Client: The target is elongation factor P from Tieghemiomyces parasiticus, possibly just one domain: MASFFLTHFRRALAASPQPAPQTTPGLRLAQTLRTYRTASGSLRAGNVIEYASAPWVVVRRELGGTGRGVGLVKMELRNAVTGQKKVERCKSDTEFEVLHLKSRPHEFLYTVDSTLHLMNPASLEEIEISADMLSGGPDMAKLVQDGMTLQVQSLEDDVPLLVHLPKSATYTVANVTPKASRAKGANLCPAELDNGVKVTVPDFVHPGDQVVIDLETRKYIARA

My starting nanobody is: QVQLVESGGGLVQAGGSLRLSCAASGFTFSNAVMAWYRQAPGKEREWVAAIDLSDGDTRYADSVKGRFTISRDNAKNTVYLQMNSLKPEDTAVYYCNVFGRTPDRGLSFYWGQGTQVTVSA

The two are predicted to dock like this:
């Protein structure tokens, strides 16, 4: 009964199949990438930079240092192709080339192991995306829901490098810990969503309630 | 100028093996990321495996982990994809790709022309 949902996608019948670029055999034109330079202090999470001759995702960027002189930046980086992680520290005025990426919406279909299957709604073609490509890390896969639209950022529309969940989504609360947290001035309680994800919610939220969660910060926005 | 030439494709029965080669020229081999992609009929091009030539770090798509191995020979400026335990769903055109910097063109992204791999049931 449930299996018939997938049998009517005729993705092989996409209206405009795009064959591989047609070139003379043995000769390929170089494709110079569109980039712009910016200081590390201006980088944001989700930027993809050239670093050590590879594309690296800025996973998190923390500004530090004093109020005098050039500040310091701590960047958590992930190699967009190999997944290798690295922490780099530099002056806030150190420049990097930032890759210009195109973002295309894709509909989530299903997950097998650590692989998300998405569909481009314009072409009806499916792609497979590793959970490691999710902005915020592979644990973000627990937040993906049926019917969710993900933004796939690609190099030259050919090479997915980073996938974003929506800014917010609605979840059902499974548990709330109702203690007065160590709290001084905070009305927030630890909670667990029905997908196992831990969040904090206001003390008026109860198990069974639906809540809107900011997926970048994991913070409660509103009751649904 | 940068050239990537794939070879080693062909027809093989399920359970068989092939070794793809990608010979590269025109860039500094030790400071690039090279990868294999594949495109089956009716699908978008998908990533298979990659190697960061600066430190040898490798990564594989879940669908090929344990079956495929990416490796390199720096003396020959060549990257290999050893494909074992091939399945019919591995049938595709396999493309070599490089992300790297050249002295005369800056940061660039290059594709080879592709090599066909066909796995019969």
């Amino acid at each position: 009964m449930a299996s018939f949902f997938l049998t009517h996608f005729r993705r092989a019948l996409a209206a405009s199949p795009q064959p591989a670029p047609q070139t003379t055999p043995g000769l390929r034109l170089a494709q110079t990438l569109r980039t712009y330079r910016t200081a590390s202090g201006s980088l944001r999470a989700g930027n993809v930079i050239e670093y050590a001759s590879a594309p690296w995702v800025v996973v998190r960027r923390e500004l530090g240092g004093t109020g005098r002189g050039v500040g310091l930046v701590k960047m958590e980086l992930r190699n967009a192709v190999t997944g290798q992680k690295k922490v780099e520290r530099c002056k806030s005025d150190t420049e990097f080339e930032v890759l210009h990426l195109k973002s295309r919406p894709h509909e989530f279909l299903y997950t097998v192991d650590s692989t998300l299957h998405l569909m481009n709604p314009a072409s009806l073609e499916e792609i497979e995306i590793s959970a490691d490509m999710l902005s915020g890390g592979p644990d973000m896969a627990k937040l993906v829901q049926d019917g969710m639209t993900l933004q796939v950022q690609s190099l030259e529309d050919d090479v997915p490098l980073l996938v974003h969940l929506p800014k917010s989504a609605t979840y059902t609360v499974a548990n709330v810990t109702p203690k007065a947290s160590r709290a001084k001035g905070a009305n927030l309680c630890p909670a667990e969503l029905d997908n196992g994800v831990k969040v904090t919610v206001p003390d008026f939220v109860h198990p069974g309630d639906q809540v809107v969660i900011d997926l970048e910060t994991r913070k409660y926005i509103a009751r649904a | 100028q940068v050239q990537l030439v794939e070879s080693g494709g062909g027809l093989v029965q399920a359970g068989g093996s092939l070794r793809l080669s990608c010979a590269a020229s025109g860039f500094t081999f030790s400071n690039a990321v090279m990868a294999w992609y594949r495109q089956a009929p009716g699908k978008e091009r998908e990533w298979v495996a990659a190697i960061d030539l600066s430190d040898g770090d490798t990564r594989y798509a879940d669908s090929v982990k344990g079956r495929f191995t990416i490796s390199r020979d720096n003396a020959k400026n060549t990257v290999y994809l050893q494909m074992n335990s091939l399945k019919p769903e591995d049938t595709a055109v396999y493309y070599c790709n490089v992300f790297g910097r050249t002295p005369d063109r800056g940061l660039s992204f290059y594709w080879g022309q592709g090599t066909q791999v066909t796995v019969s049931a």

Where do they meet?

Consultant: All structures and outcomes here come from computer prediction, with no experiment to confirm them. Numbering runs sequentially along each chain, not by an antibody scheme.

The binder's CDR3 lies against a largely hydrophobic patch that includes target L33, P55 and L155, with the acidic E50 nearby. CDR2 meets the target around V81 and T82, and framework residues reach I127 and V159.

Client: What does the first trial, F99→K with R101→I in CDR3, do?

Consultant: Predicted affinity falls sharply, and the model cannot place the binder reliably. Binder F99 rests against target L33, S53, A54, P55, L99 and L155, while R101 forms salt bridges with target E50 and E97. The pair puts a charge into a greasy patch and removes one beside the acids, so either could be responsible.

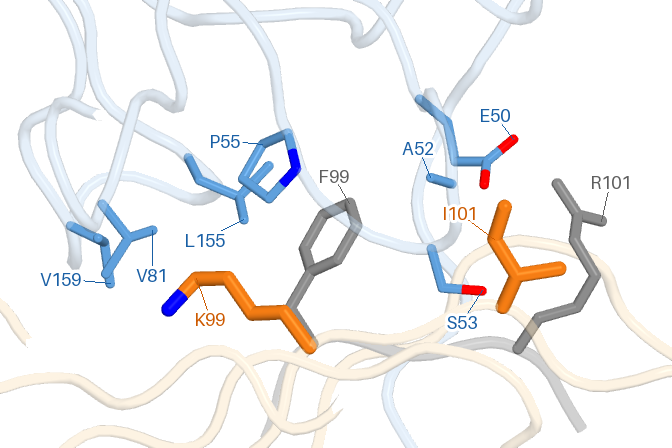
F99→K and R101→I overlaid on the earlier pose near target E50, P55 and L155, with old side chains gray, new ones orange and target residues blue. Only one of the repeated predictions is pictured each time, with dashes for its possible hydrogen bonds; only those that persist from model to model count as bonds in the text.

Client: And F99→G alone?

Consultant: It ranks far lower, with no dependable pose. Glycine removes the ring entirely, probably leaving the hydrophobic patch uncovered and the loop more flexible.

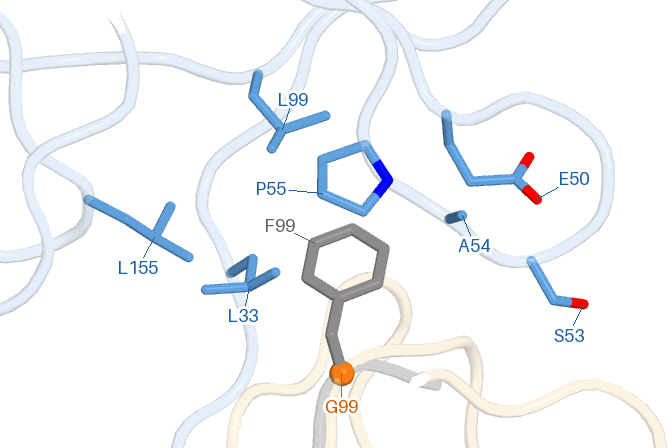
F99→G overlaid on the earlier pose, with target L33, P55 and L155.

Client: What about F99→E?

Consultant: The predicted effect is strongly negative, and the binding mode is uncertain. A carboxylate is costly to bury among leucines and proline, which offer nothing to replace its water.

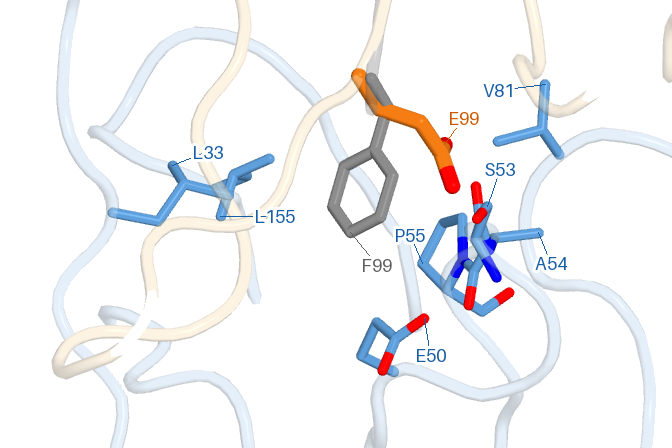
F99→E overlaid on the earlier pose, near target L33, E50 and P55.

Client: How does D52→S in CDR2 fare?

Consultant: It ranks about the same. Binder D52 hydrogen-bonds to target N79, whereas serine makes no lasting contact, so that bond seems dispensable. The starting sequence remains the working design.

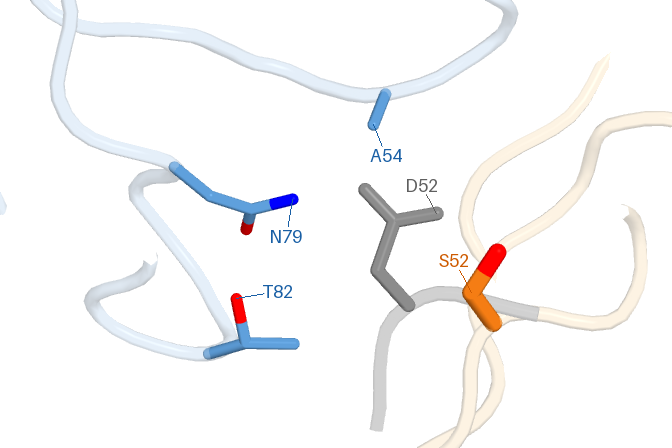
D52→S beside target A54, N79 and T82.

Client: Suppose V33→Y in CDR1 comes with F99→K?

Consultant: That is much less likely to bind, by the model, and no clear pose emerges. Binder V33 sits against target A54 and V81, where tyrosine might be too bulky. But K99 also appears in the first trial, so tyrosine's own effect is unknown.

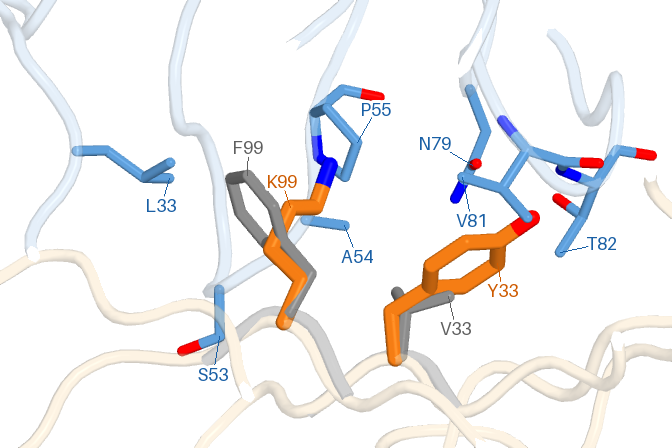
V33→Y and F99→K overlaid on the earlier pose, near target A54, P55 and V81.

Client: And F99→T?

Consultant: It is predicted to bind worse, again without a trustworthy pose. Threonine is uncharged, but probably too short and polar to span the patch from target L33 to L155.

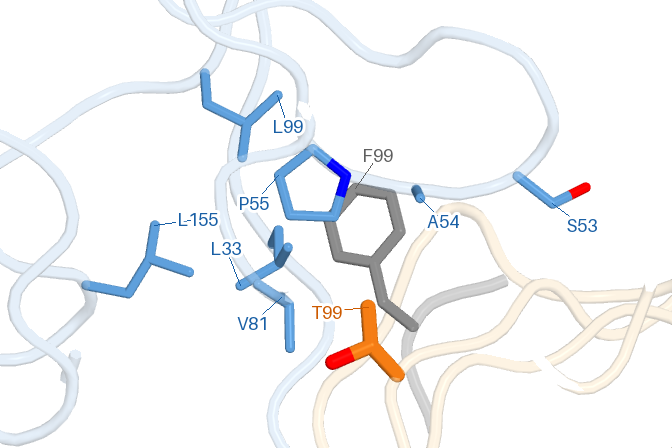
F99→T among target L33, P55 and L155.

Client: What happens with R101→E and F109→H in CDR3?

Consultant: The pair ranks much lower, and its placement is unresolved. Glutamate would face target E50 and E97 with a like charge. Histidine is more polar than binder F109, which leans on target L33, L155 and E156. Repulsion is plausible, but the two effects cannot be separated.

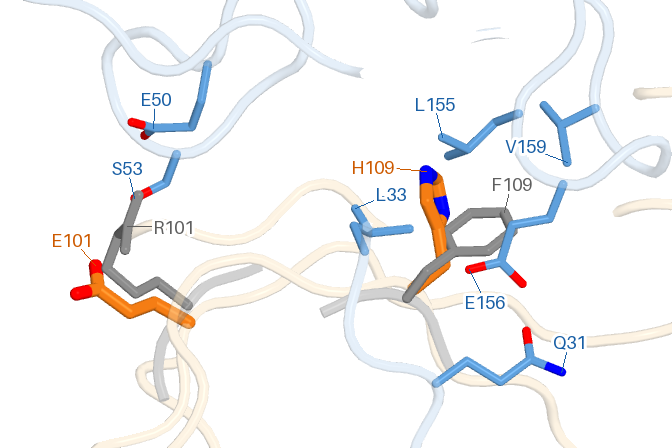
R101→E and F109→H overlaid on the earlier pose, near target L33, E50 and L155.

Client: What about A50→S in CDR2?

Consultant: Predicted affinity falls, and the pose becomes uncertain. Binder A50 touches target V81, and a hydroxyl may be unwelcome against that nonpolar side chain.

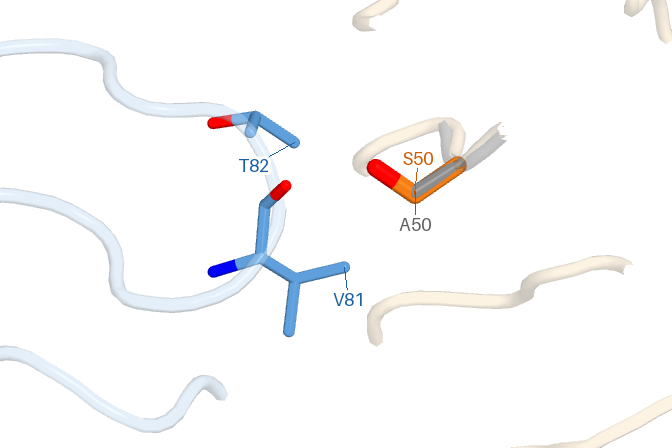
A50→S beside target V81 and T82.

Client: And S108→T in CDR3?

Consultant: The predicted effect is positive. Serine only grazes target Q31, T32 and L33, while threonine hydrogen-bonds to the backbone of Q31. Binder Y110 gains contact with target L29, although F109 loses its backbone bond to Q31. Threonine's branching favors an extended chain, which may suit lying along this target strand. This becomes the working design.

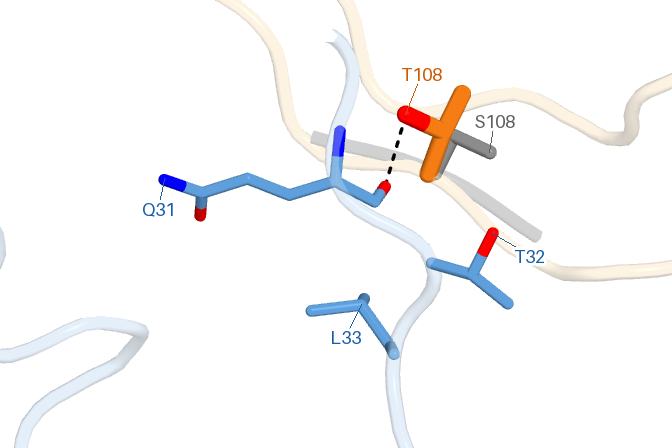
S108→T alongside target Q31, T32 and L33.

Client: On that background, what do R101→K and F109→L do?

Consultant: Together they rank higher, and both carry forward. Lysine keeps the salt bridge to target E50, lacks the one to E97, and rests against E50 and S53. Leucine gives up the ring's packing on target L33, L155, E156 and V159, but restores the backbone bond to Q31.

The pose also shifts: binder F99 moves off target S53 and A54 onto V81, and binder R59 bonds to V81's backbone. The gain may reflect this reseating, and neither substitution can be credited alone.

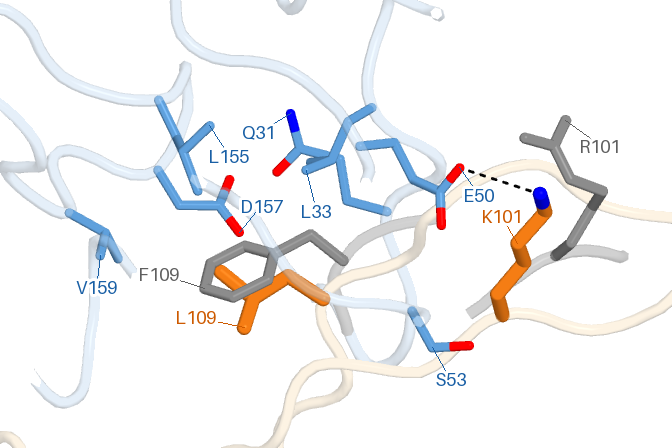
R101→K and F109→L, with target Q31, E50, S53 and L155.

Client: What follows from K101→F?

Consultant: It is less likely to bind, by the model. Phenylalanine still touches target E50 and S53 but cannot form the salt bridge, suggesting that positive charge matters more here than packing. Lysine stays.

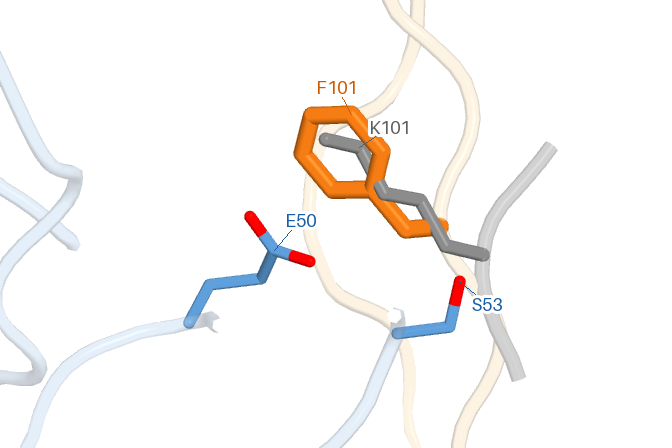
K101→F next to target E50 and S53.

Client: And K101→P with L107→F, both in CDR3?

Consultant: Predicted affinity drops steeply, leaving no credible pose. Proline removes the charge and constrains the loop. Binder L107 pairs its backbone with target L33 and nestles against L33, E50, S53, A54, P55 and L99, where a ring may not fit. This trial cannot apportion the loss.

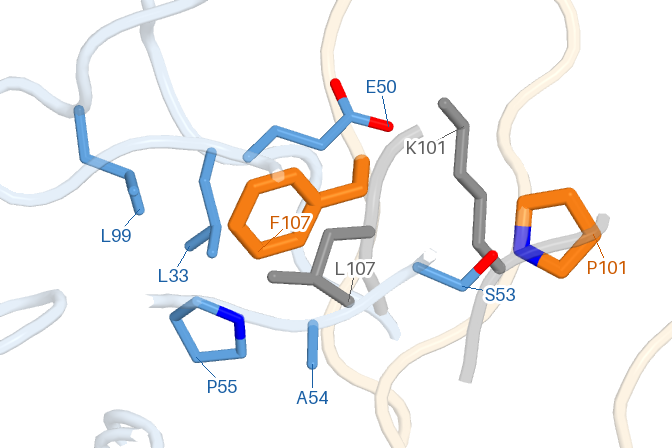
K101→P and L107→F near target L33, E50 and P55.

Client: What does L109→N do?

Consultant: It is predicted to bind better and joins the working design. Asparagine retains the backbone bond to target Q31 and adds a hydrogen bond to D157, a suitable partner for its amide.

The framework gains contacts too: binder G42 pairs backbones with target E126, and binder E44 bonds to target H106. Some others disappear, including binder R59's bond to V81, so the benefit may involve more than the new bond to D157.

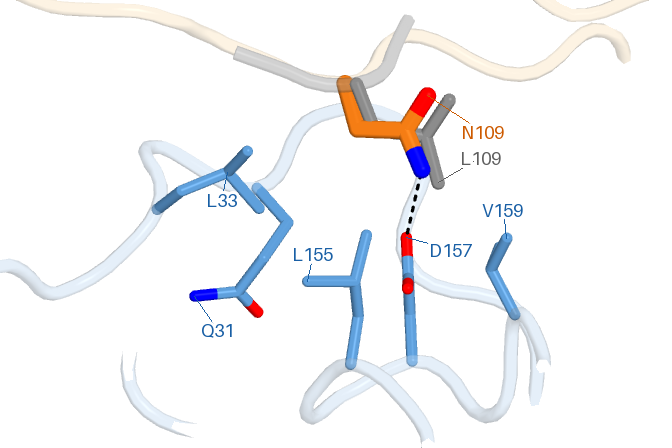
L109→N with target Q31, L155 and D157.

Client: How about F99→W?

Consultant: It ranks far lower. Tryptophan keeps phenylalanine's contacts with target L33, P55, V81 and L155, and adds target L99. However, binder L107 loses its backbone bond to L33, K101 its packing on E50, and S63 its bond to target E128. The larger ring probably displaces its neighbors, so phenylalanine stays.

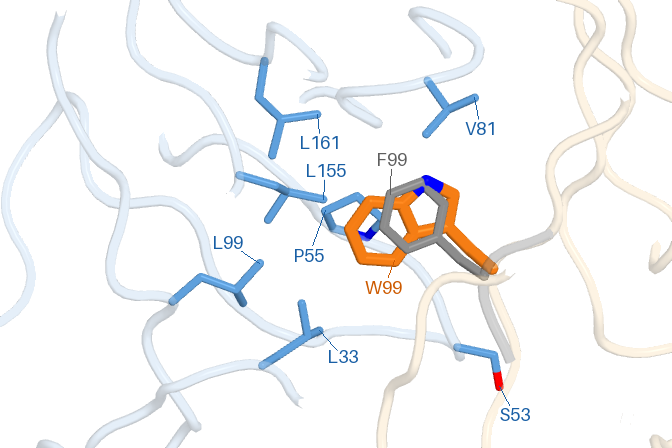
F99→W among target L33, P55, V81 and L155.

Client: And L107→F by itself?

Consultant: That is predicted to bind much worse, with no reliable placement. Leucine fits against target L33, E50, S53 and A54, and a rigid ring may crowd that space and disturb the backbone pairing with L33. It could also account for much of the loss seen alongside K101→P.

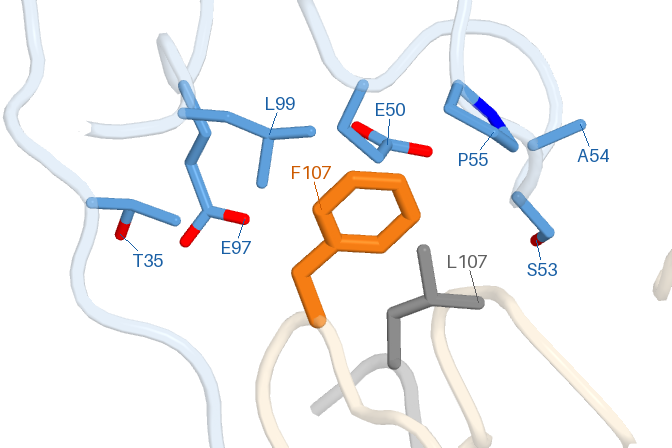
L107→F overlaid on the earlier pose, near target E50, S53 and A54.

Client: Which design is best overall?

Consultant: The one carrying R101→K, S108→T and F109→N. It ranks far higher than the start and has a confidently predicted interface. Its sequence is: QVQLVESGGGLVQAGGSLRLSCAASGFTFSNAVMAWYRQAPGKEREWVAAIDLSDGDTRYADSVKGRFTISRDNAKNTVYLQMNSLKPEDTAVYYCNVFGKTPDRGLTNYWGQGTQVTVSA

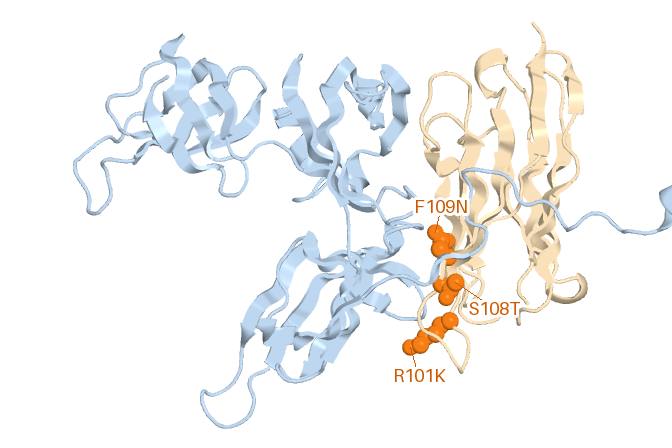
The final complex, with the target pale blue, the binder pale orange and changed side chains as orange spheres.

Client: So what does this target want from a binder?

Consultant: The predictions favor phenylalanine at binder position 99, covering target L33, P55, V81 and L155; the smaller, charged and larger replacements all rank lower. They favor a positive side chain at 101, facing target E50, and leucine over phenylalanine at 107.

Binder residues 107 to 111 run along target L29 to L33, held by backbone hydrogen bonds. Here the model prefers threonine at 108, which ends up bonded to target T32, and asparagine at 109, reaching target D157. Binder R59 adds a salt bridge to target D132, and framework residues 42 to 46 meet target E125 to E128, though neither is varied here.

Binder D52 appears replaceable by serine. By these predictions, avoid serine at binder position 50, losing the positive charge at 101, and extra bulk at 99 or 107.